Substitutions in a minibinder against a Cenarchaeum DNA methyltransferase

The target is a site-specific DNA-methyltransferase (adenine-specific) from an unclassified Cenarchaeum.

Target sequence: MVWNLTAIINRYDWRRRSTDILRSLYGHFIPGKHRRSFGEYYTPDWLAEHICYKIISERYIKTQLNRFRNGEAVSGVLDPFCGSGTFLVHAIGRISNSKALSEARLSERQRVDFISSMIYGMDIHPVAVEMARANVRRLLPSADQINVYQGDSLLISRSDSSVLSVGGENMFLESPGGRKLIIPKSFLKTNDNIRAFVESAKDGAKFPPGLDTGLNMDESDTVKQAHYIMTDIIKEEQNGIWYWYIVNQAAPILLKEKKVGRIVSNPPWVALQEIQVATRKAEITSMAKSMGLYVGRVVAGKLDVAMLAMARSTGLYLDGNRTGWVLPQGAMTGAGNWEKLTKLYEGRMTEMWDLGRLV

Starting binder sequence: SSSSADFSNDTFNLLAAMFRRVAEILEKHNGESDPDEILEEMRKAFRKEAKKFDVPKELFEEIEKEVLEIIKKGLQ

In silico complex, binder last:
């Protein structure tokens, strides 16, 4: 009894100190403006927990668990602006504590594999991504893969700027040194493929036997040629970032093709007029016009990027019927923007909370 | 301050790699290890990561010092 209590207390203190260390690093190195964008300040645990409960229904979890047990792909839950991972943590908690999982007779390995296959995060900021990965790893310590990636969820063509074209079946990459690679999308669906691809190229070895299993002849020839080029790139550039570079470039493209059944997020809260980088402002403005959300220069300057983020992410990544969002109150006071967004969704918005009155 | 918007993309990528190593090393130790051993393991890992990025040596050393000071305070 006493020994078990001492061990439990010691593990709790270490987890708390580890979390506090990572939060202090994040707060020290990320400007306050960016910290607001990355979840530091605006998603209380109770709110994220509630949203995850409402959006990730018991029926959804049961359906996905049945798919998992049948060897079928699960649809999962995405936060396309995950910051430090607050929604991912609460989504894991929601799934872990569900009736479906409490009644299932999963091994700990199967439980971890199911939950890790259900949880997806993206953020443009690489430091936020590493913090989110750490927070997910704490809850899923034995997970083989953590699906949290660096990517631009709004401007997927800009995430593809190092990708010269999407030829339907291929991803085209450019190395930092300007070398060009062509990799079949089917090869990129498994991180173990990418790892073996990069690690064998480091050794200067030939393409590993069996690594092209499941590829057709053209795909096999394509990836073998890419591997040959990679051996030259690694010899010349001699850096260890290529696994993560490839994984992060592929993730938003593959998520767009895969889709998810649920989205929960607190997207960036910034008015279009507040964007300092002229090229990014122009790209977001062009995206808003193409979505029919641009209502004129004066009104468009007040357009909150959070509303665009919600509409864009839903269009790109969702194949399901529920999303949950934390949006700034100011997004609702732009009447023209709100009217266009309401028209785009055609009454599919079922619940809205005004948290300004609770302060 | 060292957290200014002037950080290059390589500097942010190095910082992300350092945070990944911090998280991995902290998870490896469960509160029973000597803090000085943890800090030395982190210092070695950070220097290994720095070789992978085009970040000026003086900037890396400043970042490393600040990261290690924050970790040291949190281990106390």
């Amino acid at each position: 009894m006493v020994w078990n209590l001492t061990a439990i207390i010691n593990r709790y203190d270490w987890r708390r100190r580890s979390t506090d260390i990572l939060r202090s690093l994040y707060g020290h190195f990320i400007p306050g403006k960016h910290r607001r964008s990355f979840g530091e300040y605006y998603t209380p645990d109770w709110l994220a927990e509630h949203i995850c409960y409402k959006i990730i229904s018991e029926r959804y979890i049961k359906t996905q668990l049945n798919r998992f047990r049948n060897g079928e792909a699960v649809s999962g839950v995405l936060d396309p602006f995950c910051g430090s991972g607050t929604f991912l943590v609460h989504a894991i908690g929601r799934i872990s504590n569900s009736k479906a999982l409490s009644e299932a007779r999963l091994s700990e390995r199967q439980r971890v594999d199911f939950i890790s296959s259900m949880i997806y995060g993206m953020d443009i900021h690489p430091v936020a991504v590493e913090m989110a990965r750490a927070n997910v790893r704490r809850l899923l310590p034995s997970a083989d893969q953590i699906n949290v990636y660096q990517g631009d969820s709004l401007l997927i063509s800009r995430s593809d700027s190092s990708v010269l074209s999407v030829g339907g079946e291929n991803m085209f990459l450019e190395s930092p040194g300007g070398r060009k690679l062509i990799i079949p999308k089917s090869f990129l669906k498994t991180n173990d493929n990418i790892r073996a691809f990069v690690e064998s190229a480091k050794d200067g070895a030939k393409f590993p036997p069996g690594l092209d299993t499941g590829l057709n002849m053209d795909e096999s020839d394509t990836v073998k040629q890419a591997h040959y080029i990679m051996t030259d790139i690694i010899k010349e550039e001699q850096n260890g970032i290529w696994y993560w570079y490839i994984v992060n470039q592929a993730a938003p493209i593959l998520l767009k093709e895969k889709k998810v059944g649920r989205i929960v997020s607190n997207p960036p809260w910034v008015a279009l007029q507040e964007i300092q980088v002229a090229t990014r402002k122009a790209e977001i403005t062009s995206m808003a016009k193409s979505m029919g959300l641009y209502v004129g220069r004066v009104v468009a300057g007040k357009l909150d990027v959070a509303m665009l983020a919600m509409a864009r992410s839903t269009g790109l990544y969702l194949d399901g019927n529920r999303t949950g969002w934390v949006l700034p109150q100011g997004a609702m006071t732009g009447a023209g923007n709100w009217e266009k967004l309401t028209k785009l969704y055609e009454g599919r918005m079922t619940e809205m909370w005004d948290l300004g009155r609770l302060v | 301050s060292s957290s200014s918007a002037d950080f290059s993309n390589d500097t942010f990528n190095l910082l992300a790699a350092m945070f990944r190593r911090v998280a991995e090393i902290l998870e490896k130790h469960n509160g029973e290890s000597d803090p000085d051993e943890i800090l030395e393991e982190m210092r070695k890992a950070f220097r290994k990561e720095a070789k992978k990025f085009d970040v000026p040596k003086e900037l890396f050393e400043e970042i490393e010092k600040e990261v290690l000071e924050i970790i040291k305070k949190g281990l106390q």

Every structure and every effect on binding described here is a computational prediction, not a measurement.

The first mutant carries S3Y, in the binder's N-terminal loop, where Ser3 has no steady contact with the target. Predicted affinity rises, and this mutant becomes the parent. Tyr3 only grazes the target's Phe29, but the binder's Ser4, Phe12 and Ile38 gain contacts with the target's Phe29, Ile30 and Trp14, respectively. The benefit may therefore come from a better seating of the binder more than from the new ring's own contact.

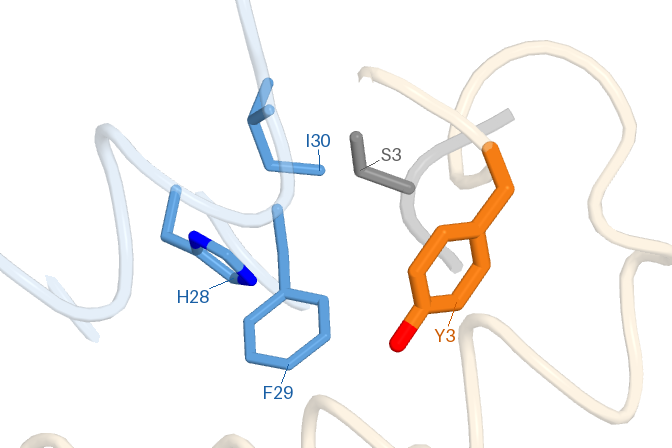
S3Y beside the target's His28, Phe29 and Ile30, with the old side chain in gray, the new one in orange and target residues in blue. The close-ups each come from a single predicted structure, whose polar contacts are dashed; the description keeps to bonds found in a majority of the models.

The next mutant combines L15M, K52E, F53A and E66M. In the parent, Leu15 of helix 1 rests on the target's Phe29 and Val127, and Glu66 of helix 3 hydrogen-bonds to the target's His28. The binder's Lys52 and Phe53 brush the target's Gly240 and Ile241. Predicted binding is far weaker, and the binder can no longer be placed reliably. A poorer fit at position 15 or loss of the hydrogen bond could be responsible, but neither is tested alone.

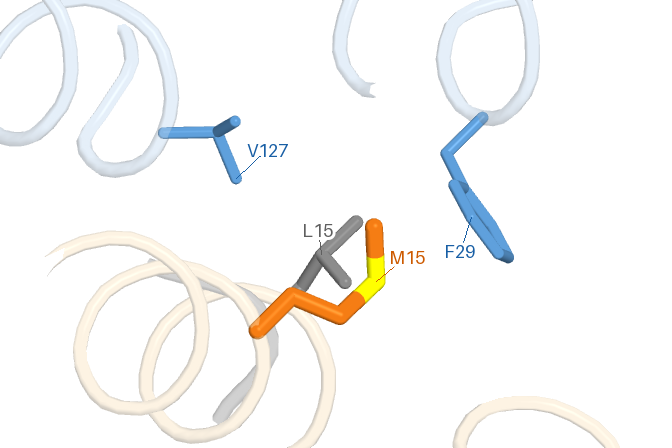
L15M with the target's Phe29 and Val127.

A16G removes a helix 1 methyl group that sits against the target's Pro126 and Val127. Predicted affinity falls sharply, and no dependable binding mode remains. Glycine probably leaves a gap at a close nonpolar contact, and its flexibility may also destabilize the helix.

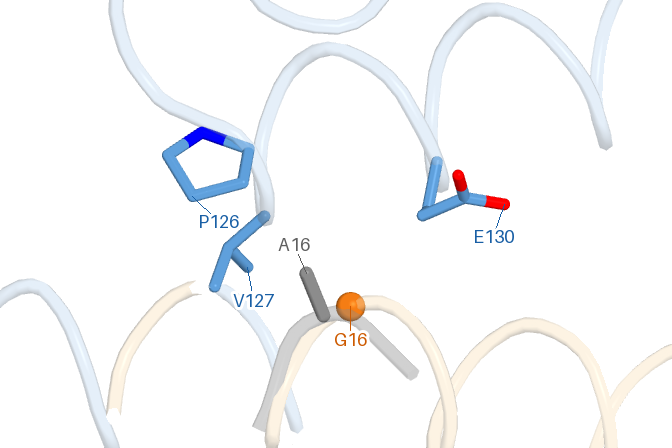
A16G with the target's Pro126, Val127 and Glu130.

S4T, F19I, R20K and V67L come together. The binder's Ser4 hydrogen-bonds to the backbone of the target's Phe29. On helix 1, Phe19 nestles among the target's Leu25, Tyr26 and Val127, and Arg20 lies against its Glu130. Val67, on helix 3, meets the target's Leu25 and Phe29. The result is much weaker predicted binding, with the binder's position uncertain. Each substitution keeps its broad chemical class, so shape may matter here, though no one change can be blamed.

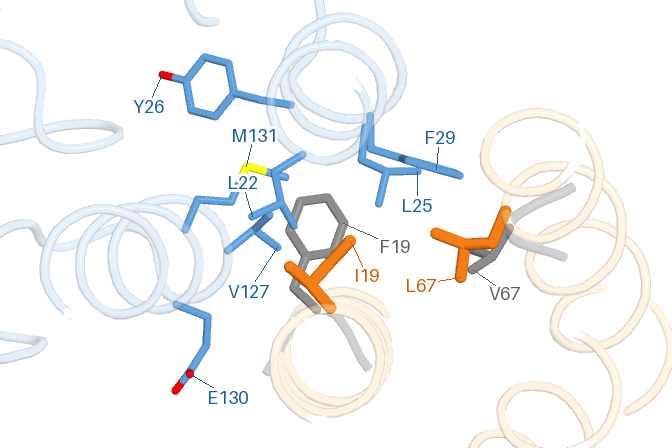
F19I and V67L with target residues including Leu25, Tyr26, Phe29 and Val127.

Another mutant makes N13V, F19W, R20I and V22Y, all on helix 1. Alongside the Phe19 and Arg20 contacts just described, the binder's Asn13 skims the target's Pro126 and Gln150, and Val22 leans on the target's Leu22 and Leu25. Predicted affinity drops steeply, leaving no trustworthy contacts to inspect. Larger rings at positions 19 and 22 may crowd the interface, but their effects cannot be separated from the other changes.

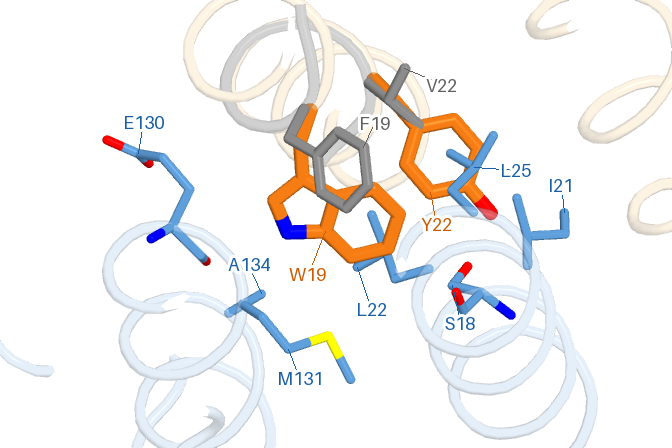
F19W and V22Y, laid onto the parent's pose, near the target's Ile21, Leu22, Leu25 and Glu130.

F19D alone replaces the ring that contacts the target's Leu25, Tyr26 and Val127. Binding is predicted to be far weaker, and the complex has no well-defined arrangement. Aspartate likely gives up the ring's hydrophobic packing while placing a charge where it would be costly to bury.

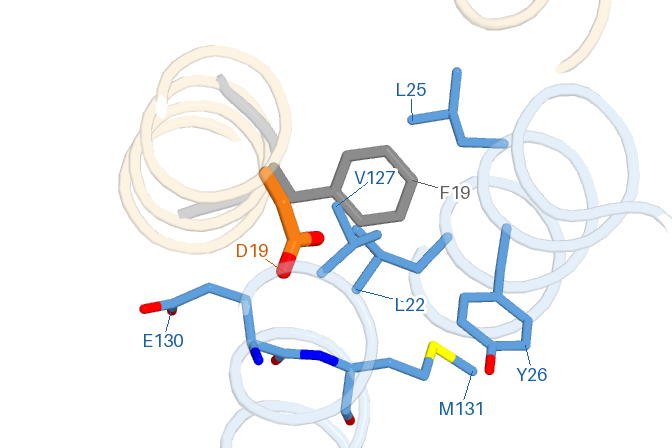
F19D, laid onto the parent's pose, among the target's Leu22, Leu25, Tyr26 and Val127.

F19N, R20H, G31I and F53L alter the same Phe19 and Arg20 pair, plus the binder's loop residues Gly31 and Phe53, which lightly touch the target's Trp14 and Ile241. There is a large fall in predicted affinity, and no reliable pose. Asparagine is neutral but still small and polar, so it plausibly suits the Phe19 site poorly, although the other substitutions may contribute.

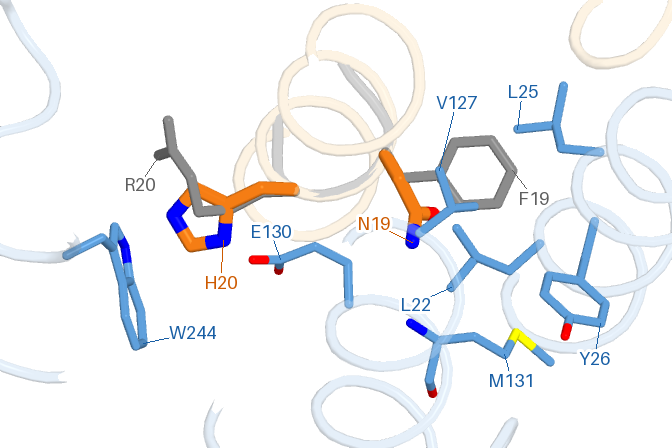
F19N and R20H, laid onto the parent's pose, near the target's Leu25, Tyr26, Val127, Glu130 and Trp244.

F19W now appears by itself, enlarging the ring that faces the target's Leu25, Tyr26 and Val127. Predicted binding weakens greatly, and the binder's placement is unresolved. Aromatic character is apparently not enough: the site seems to fit phenylalanine closely, with too little room for an indole.

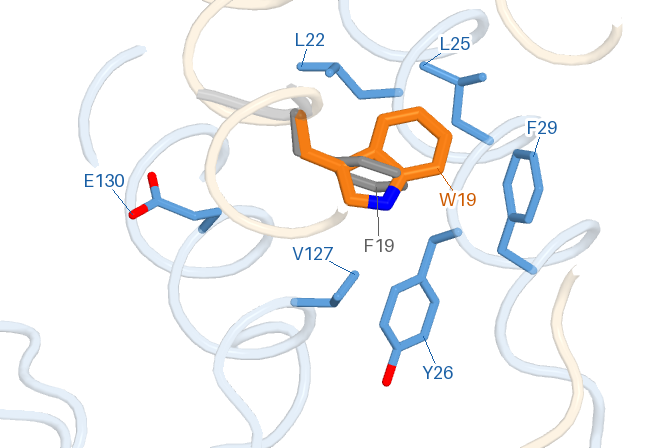
F19W, laid onto the parent's pose, with the target's Leu25, Tyr26, Phe29 and Val127.

The following mutant joins F19W to F12T, E27Y and V67W. In the parent, Phe12 contacts the target's Ile30, His34 and His125, Glu27 meets the target's Arg137, and Phe19 and Val67 both touch the target's Leu25. Predicted affinity is far below the parent's, with no credible docking. Since F19W causes a large loss on its own, this says little about the other three substitutions.

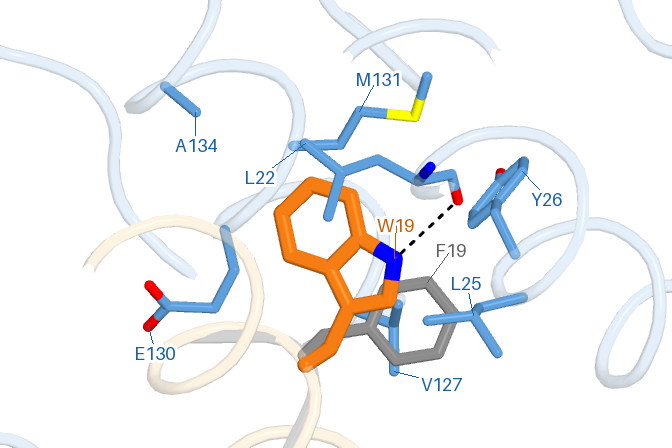
F19W in the combined mutant, with the target's Leu22, Leu25, Tyr26 and Val127.

S2V changes an N-terminal loop residue that just reaches the target's Pro31. Predicted binding is much stronger, and the substitution joins S3Y in the parent. Val2 itself holds no steady target contact, while the binder's Arg20 gains one with the target's Trp244. These contacts do not readily explain so large a gain.

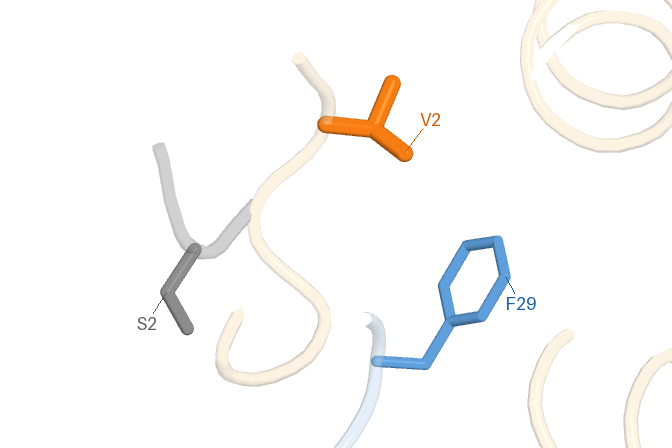
S2V near the target's Phe29, with the previous binder laid onto the new pose.

V22I, G31P, V67A and G74H are then made together. The binder's Val22 contacts the target's Leu22 and Leu25, and Val67 the target's Leu25 and Phe29. Gly31 grazes the target's Trp14, and Gly74, on helix 3, its Arg17 and Ile21. Predicted affinity rises, and all four pass into the parent.

His74 now lies against the target's Asp20, Ile21 and Ser24, hydrogen-bonding to that serine, and the binder's Pro31 rests on the target's Trp14. Ile22 and Ala67 keep the target's Leu22 and Phe29, respectively, but let go of its Leu25. The binder's Tyr3 settles on the target's Phe29 and Pro31, and Ser4 adds a backbone-to-backbone hydrogen bond with Phe29, while the binder's Ala23, Leu26 and Ile70 lose some packing. Filling the space beside the former glycines may outweigh those losses, but the credit belongs to the set.

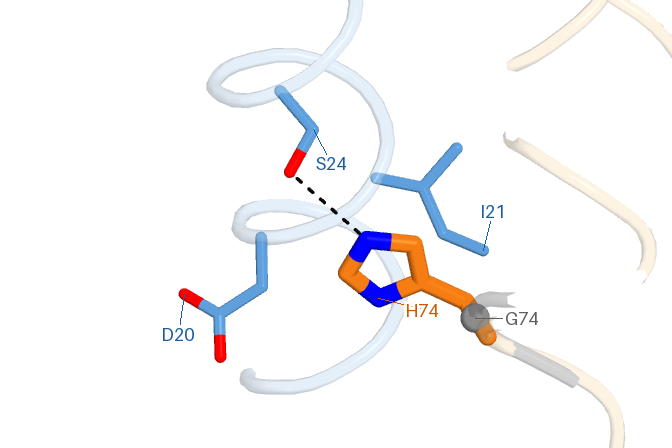
G74H with the target's Asp20, Ile21 and Ser24.

S4T adds a methyl group to a serine that now hydrogen-bonds to the target's Phe29 backbone and His34 and also touches its Ile30. Predicted affinity is essentially unchanged, so the parent keeps serine. Thr4 retains a hydrogen bond to the Phe29 backbone and packs against Phe29 and His34, while the binder's Tyr3 loses its packing. The shared hydroxyl may explain the tolerance.

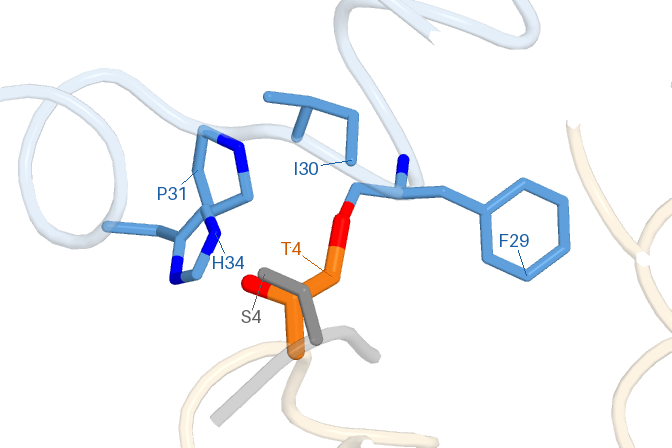
S4T with the target's Phe29, Ile30, Pro31 and His34.

S1A, V2A, L15P and A16L span the binder's N-terminus and helix 1. Ser1 and Val2 brush the target's His28, Val2 also reaching its Phe29. Leu15 contacts the target's Phe29 and Val127, and Ala16 its Pro126 and Val127. Much weaker binding is predicted, without a dependable structure for the complex. Proline could disrupt the helix, and leucine may overfill the space that alanine occupies, but neither effect is isolated.

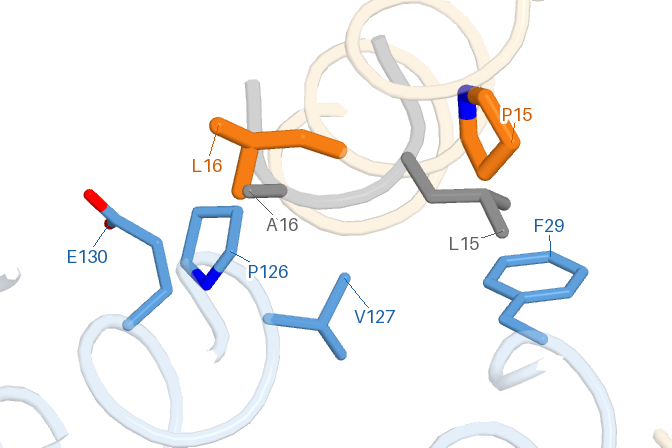
A16L and L15P with the target's Phe29, Pro126, Val127 and Glu130.

H74A removes the imidazole that meets the target's Asp20, Ile21 and Ser24. Predicted binding stays about level, and the parent is retained. Ala74 still touches Ile21 and makes a backbone hydrogen bond to the target's Arg17. The binder's Glu27 gains a salt bridge with the target's Arg15, while Tyr3 and Ser4 lose some contacts. Histidine thus seems dispensable, perhaps because the new interactions compensate.

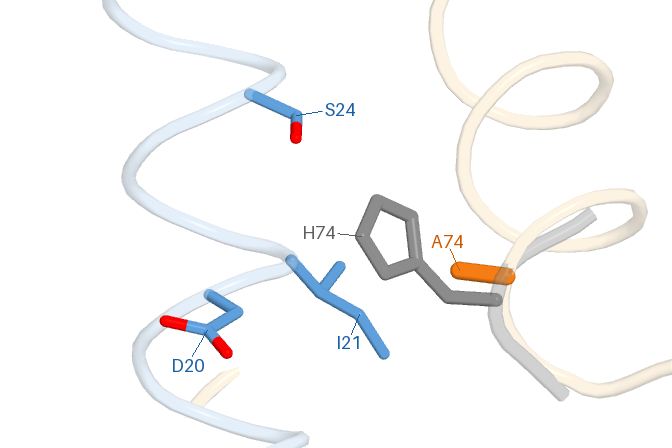
H74A with the target's Asp20, Ile21 and Ser24.

The best design overall carries S2V, S3Y, V22I, G31P, V67A and G74H, and its predicted binding is far stronger than that of the start.

Final binder sequence: SVYSADFSNDTFNLLAAMFRRIAEILEKHNPESDPDEILEEMRKAFRKEAKKFDVPKELFEEIEKEALEIIKKHLQ

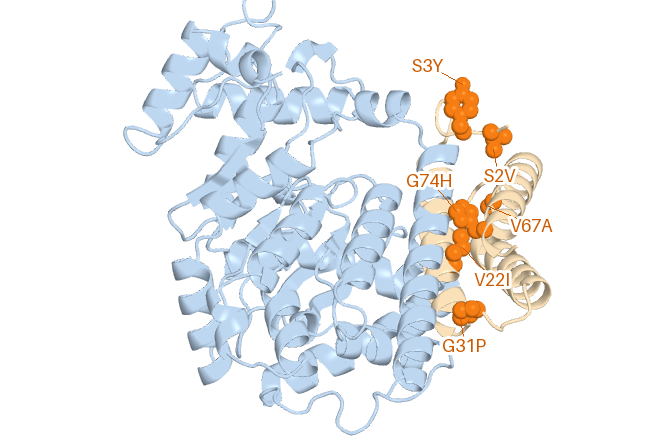
The whole final complex, with the target in pale blue, the binder in pale orange and side chains that differ from the start as orange spheres.

The predictions favor a binder whose helix 1 presents a closely fitted nonpolar face to the target's Leu22, Leu25, Tyr26, Phe29, Pro126 and Val127. The clearest preferences are phenylalanine at binder position 19 and alanine at 16. Around them, the binder's Phe12, Leu15 and Ile22 supply hydrophobic packing, Arg20 forms a salt bridge with the target's Glu130, and Glu66 hydrogen-bonds to its His28, though none of these is tested singly. Nonpolar side chains on helix 3 cover the target's Leu25 and Phe29, and the binder's Leu26, Pro31, Ile38 and Leu75 gather around the target's Trp14.

At the binder's edges, the predictions favor valine at 2 and tyrosine at 3, and accept serine or threonine at 4 and histidine or alanine at 74. They argue against aspartate or tryptophan at 19 and glycine at 16. With less certainty, they also disfavor other replacements of Phe19, a bulky residue at 16 and proline within helix 1.